Interviewer: The target is the Ig-like V-type domain of human cell adhesion molecule 2.

Target sequence: PLTQNVTVVEGGTAILTCRVDQNDNTSLQWSNPAQQTLYFDDKKALRDNRIELVRASWHELSISVSDVSLSDEGQYTCSLFTMPVKTSKAYLT

Starting minibinder sequence: SGEYLEYIEVLLQAIYHLFLQQPLSREEMLAEIRRRLRIQYDDLSDKEFEELMNDPEAREMIERVVDKVEEAKNQ

Co-folded model of the target and the binder:
Amino acid sequence: PLTQNVTVVEGGTAILTCRVDQNDNTSLQWSNPAQQTLYFDDKKALRDNRIELVRASWHELSISVSDVSLSDEGQYTCSLFTMPVKTSKAYLT
Amino acid sequence: SGEYLEYIEVLLQAIYHLFLQQPLSREEMLAEIRRRLRIQYDDLSDKEFEELMNDPEAREMIERVVDKVEEAKNQ
Repeated sequence: PLTQNVTVVEGGTAILTCRVDQNDNTSLQWSNPAQQTLYFDDKKALRDNRIELVRASWHELSISVSDVSLSDEGQYTCSLFTMPVKTSKAYLT
Repeated sequence: SGEYLEYIEVLLQAIYHLFLQQPLSREEMLAEIRRRLRIQYDDLSDKEFEELMNDPEAREMIERVVDKVEEAKNQ
């Protein structure tokens, strides 16, 4: 999977986008620096209203984090659940 | 706690795929699920978390995903 680092001002909205060229009916996931799952495909796994789905398809999982604070800073991980799992990291600053 | 049950179901879907790649015993899988749930829902107090873990529906969901992993590894 392909990801990019994101820079956002405090209080702003960060968009984390994970793209995959080929997805053989496997799942995508975004997780935060604390290793909490944010989204598994189009389904939210964390009770945080600031985190929303932007787009979910076979080739993309994009989520947004609004009202960003310093506590949101860190390395986010997109996981493609192949065997073995393939990951890509994106740093939010 | 019904709201958290929906979120737990989603997390367990992800955990299923991770456990398929690891040689974990049933006891190890149950312990790892508990560890991951504690991290996932760190907004719950220790008391609230224990109440969630003792919820019969949550316990059934956890047992079901572990059963599914064991079944898949036997194929």

All structures and binding effects here are model predictions, so experiments might show something different.

The first candidate is L11I/A14P/H17Y. In the binder's first helix, L11 grazes target T37, while A14 and H17 rest against target F40 and F81. Does it bind better or worse than the start?

Designer: Neither; predicted binding is about the same, so the start remains the working design. I11 brushes target A45, P14 and Y17 keep both phenylalanine contacts, and P14 adds target Q29. Elsewhere, binder Y7 loses target L46 and binder Q40 loses its backbone hydrogen bond to target Q36, so gains and losses may cancel.

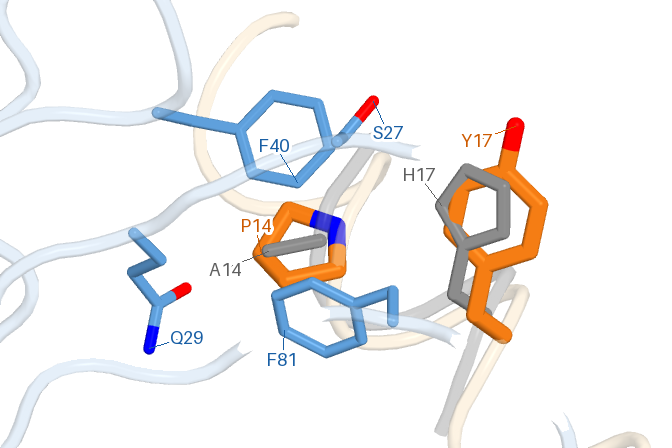
A14P and H17Y near target S27, Q29, F40 and F81, with old side chains gray, new ones orange and target residues blue. These views use one predicted model apiece and draw its polar contacts as dashes; a bond that most other predictions lack is treated as absent in the text.

Interviewer: A72V changes a fourth-helix residue with no steady target contact. Is it a gain or a loss?

Designer: Seemingly a wash in the prediction, and it is not kept. Valine makes no lasting contact either, which probably explains the result.

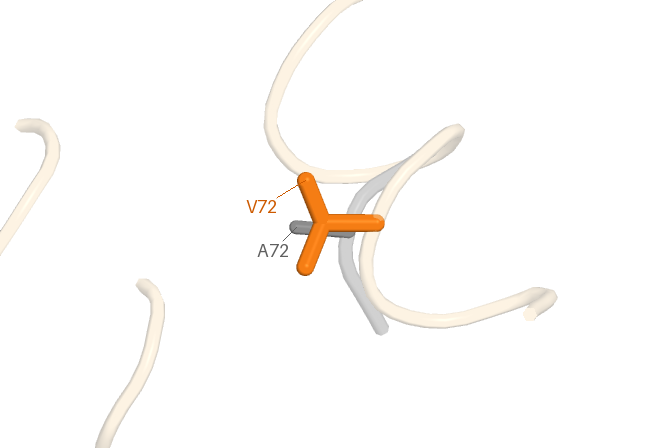
A72V, with no target residue close enough to be drawn.

Interviewer: Next is Y7L/V10F/Q21M. Binder Y7 lies along target K44 through R47, and V10 meets target K43 and A45. Binder Q21 hydrogen-bonds to the target backbone at T82 and V85 and touches M83 through V85. Is this a stronger binder?

Designer: No, it is predicted to be far weaker. The model finds no reliable bound arrangement, so there are no new contacts to interpret. Phenylalanine may crowd position 10, and methionine cannot reproduce glutamine's hydrogen bonds, but no single edit can be blamed.

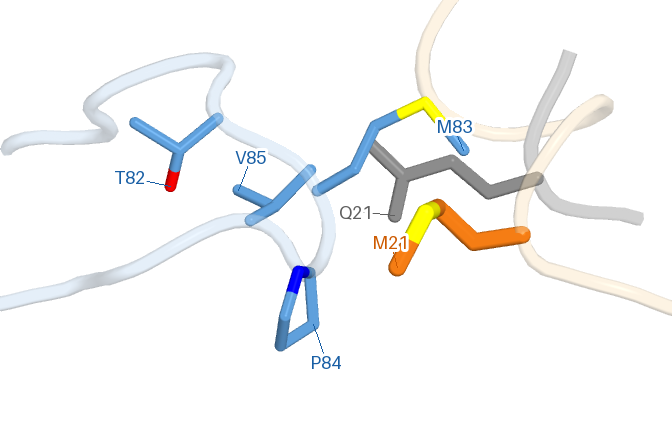
Q21M beside target T82, M83, P84 and V85.

Interviewer: In E3A/L20V, binder E3 starts out salt-bridged to target R47, and L20 skims target M83. Is this going to bind worse?

Designer: No, about equally in the model, and the working design stays. A3 gives up the arginine, while V20 still skims M83. The salt bridge appears dispensable, perhaps because water competes for both charges.

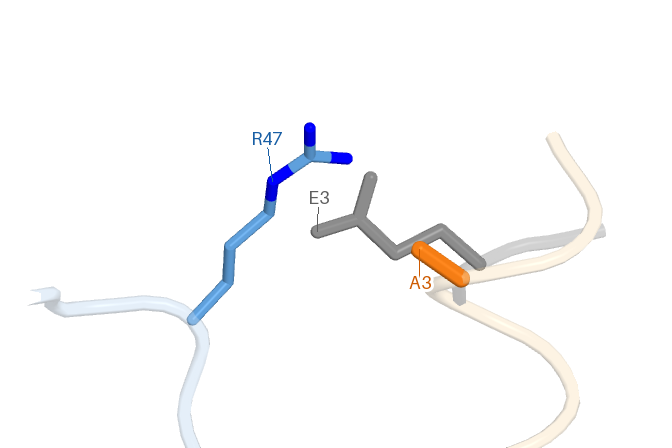
E3A beside target R47.

Interviewer: Y7F/A14Q/Q21R changes the binder residues facing target K44 through R47, the F40 and F81 pair, and T82 through V85, respectively. If I order it, should I expect better or worse binding?

Designer: Worse; predicted binding drops. F7 keeps the tyrosine's contacts, and Q14 adds a hydrogen bond to target Q29. R21 touches only M83, with both bonds to the target backbone gone. That loss is a plausible cause, though the larger residue at 14 could also contribute.

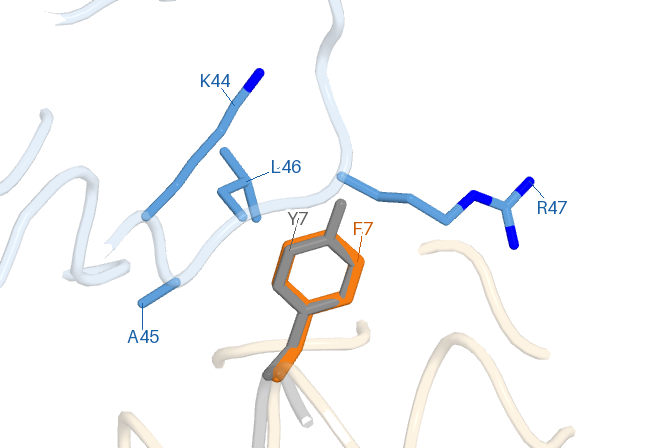
Y7F alongside target K44, A45, L46 and R47.

Interviewer: Binder Q40, in the second helix, sits against target Q36 and T37. Its backbone hydrogen-bonds to Q36, and its side chain to the target backbone at T37 and A45. Is Q40L a gain or a loss?

Designer: Seemingly a large loss, as modelled. L40 lies against target L46 and R47 with none of those bonds. Other contacts shift too: binder D43 gains a salt bridge to R47, while binder A14 loses target F81. Glutamine's amide probably anchors this region in a way a hydrocarbon cannot.

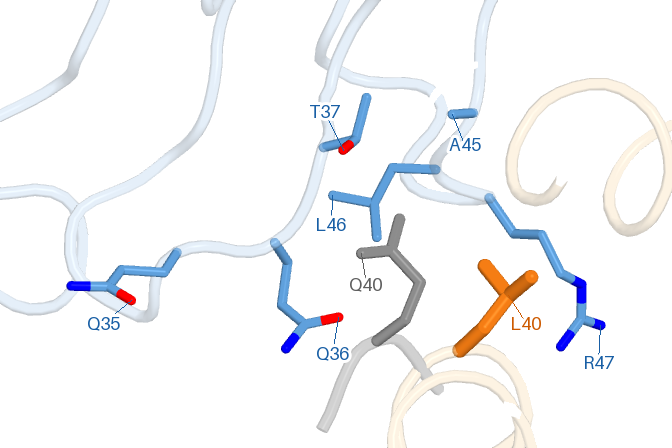
Q40L among target Q35, Q36, T37, A45, L46 and R47.

Interviewer: L11E/Y41F replaces the leucine that grazes target T37 and a binder loop tyrosine that hydrogen-bonds to the backbone of target A45. Is it stronger than the working design?

Designer: Yes, it is predicted to be stronger, and it becomes the working design. E11 hydrogen-bonds to T37, while F41, lacking the hydroxyl, only brushes A45. A carboxylate likely suits threonine's hydroxyl better than leucine does, although the two edits are not tested separately.

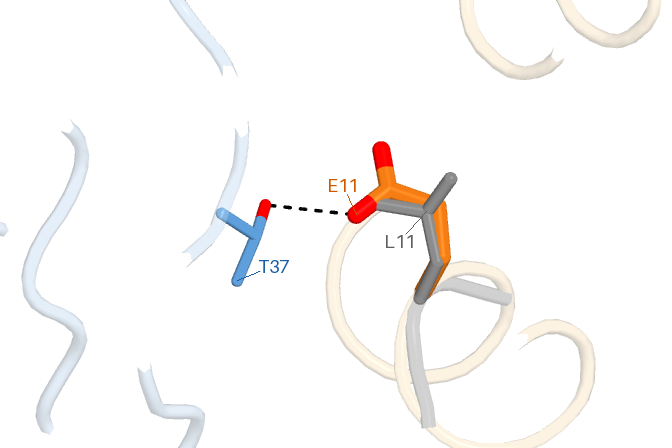
L11E next to target T37.

Interviewer: Now A14V/Q40L/D42L. Binder A14 touches target F40 and F81, Q40 bonds to target Q36, T37 and A45, and binder loop residue D42 bonds to Q36. Will this bind worse?

Designer: No, the prediction is about equal, and the edits are not carried forward. V14 contacts target Q29 and F40, L40 meets target L46, and L42 hardly reaches Q36. Binder V10 picks up target K44, and binder D43 pairs with target R47. Something seems to offset the loss of the glutamine, but this combination cannot show what.

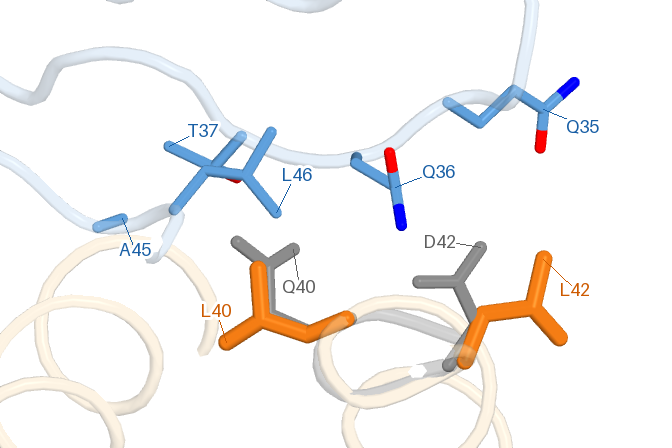
Q40L and D42L near target Q35, Q36, T37, A45 and L46.

Interviewer: What about A14V alone, replacing the alanine against target F40 and F81? Better or worse?

Designer: Better; computed binding improves, and V14 joins the working design. It nestles against target Q29 and F40, though it no longer contacts F81. Its two extra methyl groups probably fill space that alanine leaves open. That may also be part of the compensation in the previous candidate.

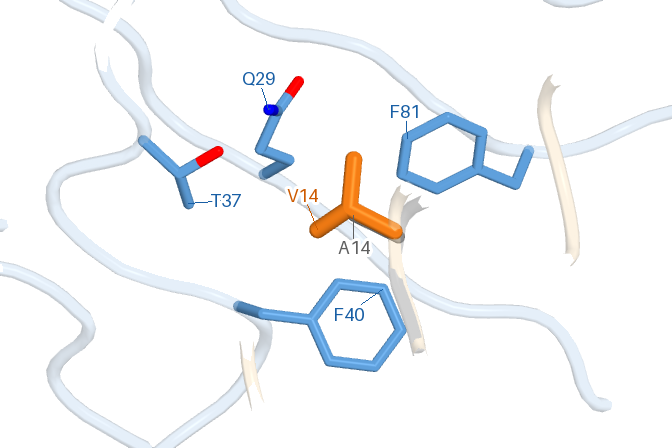
A14V among target Q29, T37, F40 and F81.

Interviewer: I8A/F19L/A58M changes two residues in the binder's first helix and one in its fourth, none in steady contact with the target. Gain or loss?

Designer: Seemingly a gain in predicted binding, so all three are carried forward. The new residues make no steady target contact either, and the contacts do not explain the result. An effect on how the helices sit together is possible, but that is conjecture.

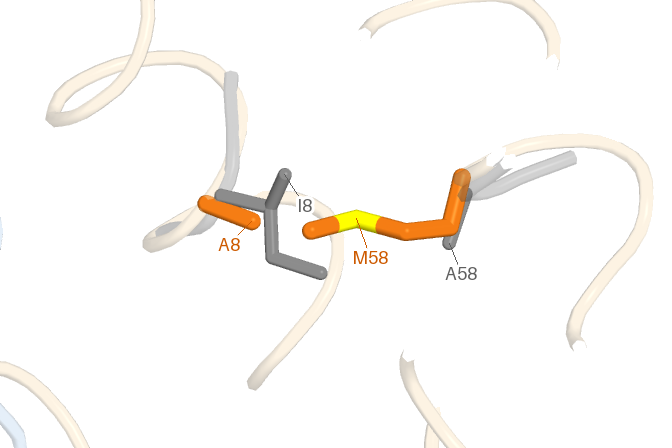
I8A and A58M, with no target residue near enough to show.

Interviewer: In Y7L/H17F, the binder's tyrosine spans target K44 through R47, and its histidine leans on target F40 and F81. Is this candidate stronger?

Designer: No, it is modelled as equivalent, and the working design stands. L7 lets go of K44 but keeps A45 through R47, and F17 meets both phenylalanines. Nonpolar contact seems sufficient at both positions. This also makes Y7L a less likely cause of the drop with Y7L/V10F/Q21M.

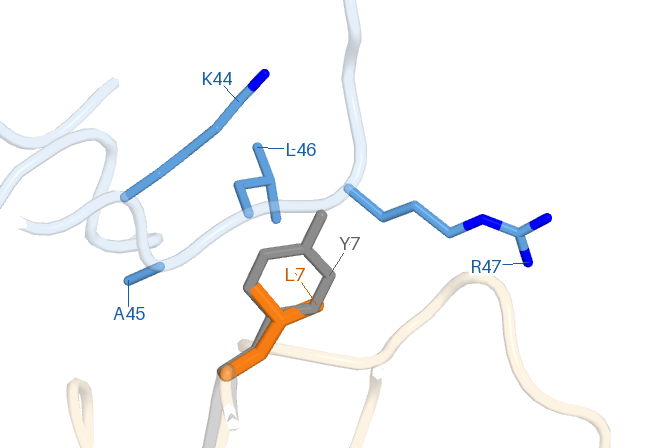
Y7L beside target K44, A45, L46 and R47.

Interviewer: V14F replaces the binder valine lying against target Q29 and F40. Is it going to bind worse?

Designer: Yes, it is predicted to bind worse, so valine stays. F14 touches Q29, F40 and also F81 on the target. However, binder L18 loses its own contact with F81, and binder Q21 loses its bond to the backbone of target V85 while gaining contact with M83. The ring may be too bulky, nudging the rest of the helix out of place.

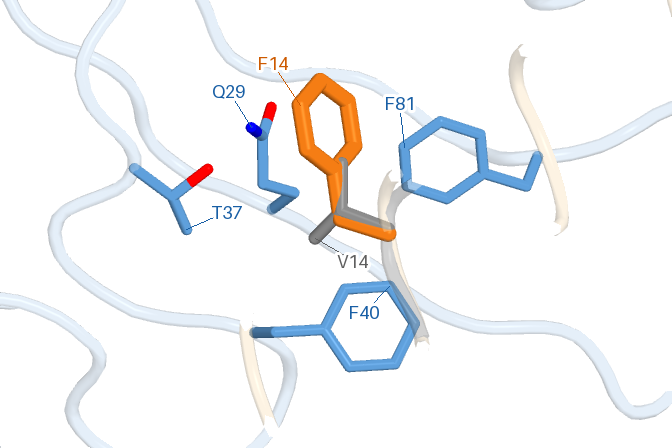
V14F among target Q29, T37, F40 and F81.

Interviewer: Consider Y7I/V10I. Binder Y7 covers target K44 through R47, and V10 now touches target F40, K43 and A45. Does it bind better or worse?

Designer: Neither; expected binding is about the same, and the edits are not kept. I10 preserves valine's contacts, while I7 retains only A45 and R47. Binder D43 gains a salt bridge to R47, and binder Q40 loses its backbone bond to target Q36. This stretch of the target seems to accept modest aliphatic side chains.

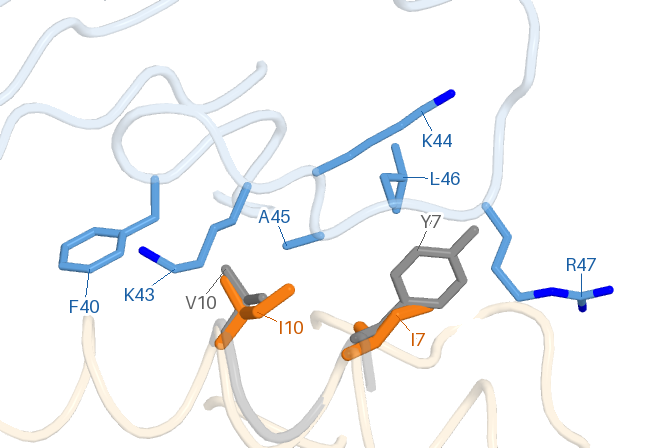
V10I and Y7I near target F40 and K43 through R47.

Interviewer: Binder L18, in the first helix, rests on target F81. Is L18W a gain or a loss, in your view?

Designer: Seemingly neither in the prediction, so leucine stays. W18 keeps F81 and extends to target V85. The wider contact brings no clear benefit, perhaps because leucine already covers the useful nonpolar surface.

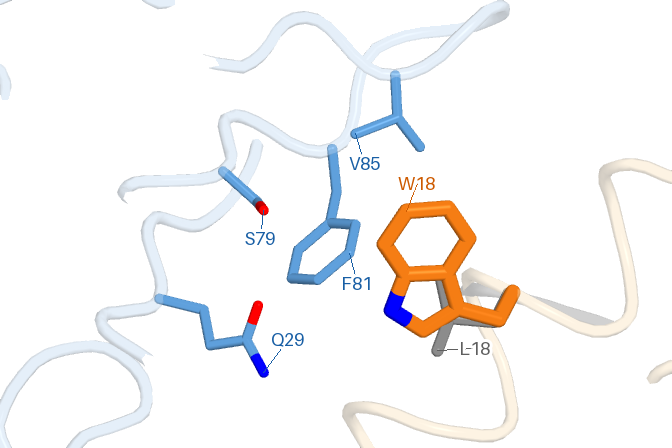
L18W near target Q29, S79, F81 and V85.

Interviewer: E11N/Q40L changes two binder residues that hydrogen-bond to target T37, with Q40 also bonding to target Q36 and A45. Is it stronger?

Designer: No, it is computed to be far weaker. N11 bonds to the A45 backbone instead, and L40 only skims target A45 through R47. Binder Y4 loses its bond to R47, V14 moves from target Q29 to T37, and L18 loses target F81. Binder D43 pairs with R47, apparently without making up the difference. This resembles Q40L alone, though E11N may add to the loss, and V14 does not guarantee compensation.

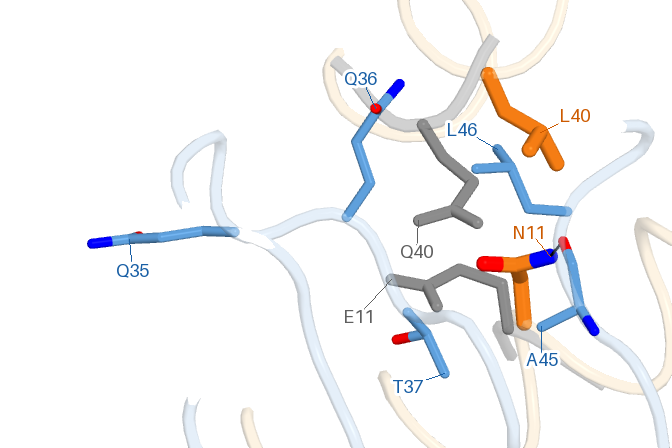
Q40L and E11N near target Q35, Q36, T37, A45 and L46.

Interviewer: D42E lengthens the binder loop residue that hydrogen-bonds to target Q36. Will it bind worse?

Designer: No, about equally by prediction, and D42 stays. E42 makes only glancing contact with Q36, and binder Q40 also loses its backbone bond to that residue. Those bonds to Q36 therefore look less important than the ones Q40 makes through its side chain.

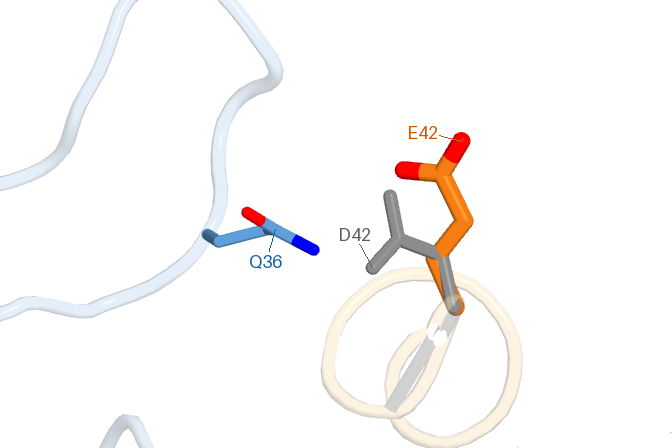
D42E beside target Q36.

Interviewer: Y7L/V14S changes the binder tyrosine along target K44 through R47 and the valine against target Q29 and F40. If I order it, should I expect better or worse binding?

Designer: Neither; it is predicted to be about the same, and the working design is unchanged. L7 again keeps A45 through R47. S14 stays against F40 and hydrogen-bonds to Q29, so a small polar side chain may make up for some of valine's packing.

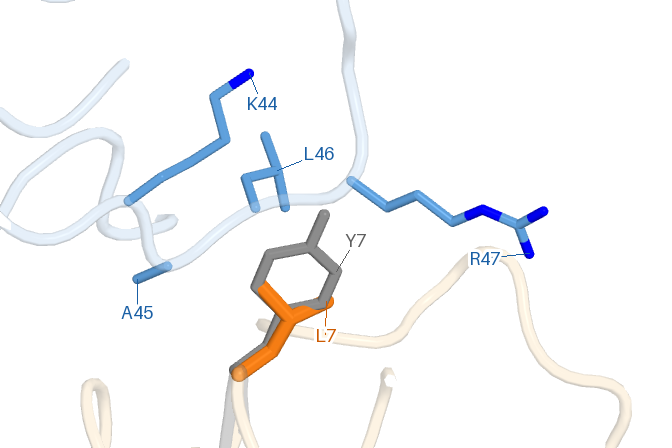
Y7L alongside target K44 through R47.

Interviewer: Which design comes out best overall?

Designer: The one carrying I8A/L11E/A14V/F19L/Y41F/A58M. It is predicted to bind far better than the start, with a confidently modelled interface.

Final sequence: SGEYLEYAEVELQVIYHLLLQQPLSREEMLAEIRRRLRIQFDDLSDKEFEELMNDPEMREMIERVVDKVEEAKNQ

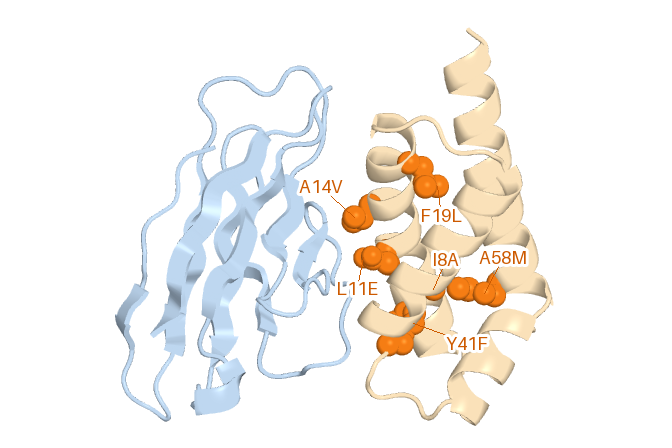
The whole final complex, with the target pale blue, the binder pale orange and side chains that differ from the start as orange spheres.

Interviewer: What does this target want from a binder?

Designer: The predictions favor a helix that covers target F40 and F81, with polar side chains bonding to the neighboring target loops. The clearest anchor is glutamine at binder position 40, which reaches the backbone of target T37 and A45. Glutamine at 21, for the backbone of target T82 and V85, and glutamate at 11, for target T37, are also favored, though that evidence comes from combined edits.

At binder position 14, the predictions favor a compact side chain that reaches target Q29 and F40. Valine beats both alanine and phenylalanine, and serine appears tolerated. Other binder positions are more flexible: tyrosine, leucine or isoleucine at 7, valine or isoleucine at 10, an aromatic ring at 17, and leucine or tryptophan at 18. The I8A/F19L/A58M set helps without steady target contact.

The predictions argue against a bulky ring at 14, against giving up the glutamines that bond to the target backbone, and against assuming that an added contact or a salt bridge to target R47 means tighter binding.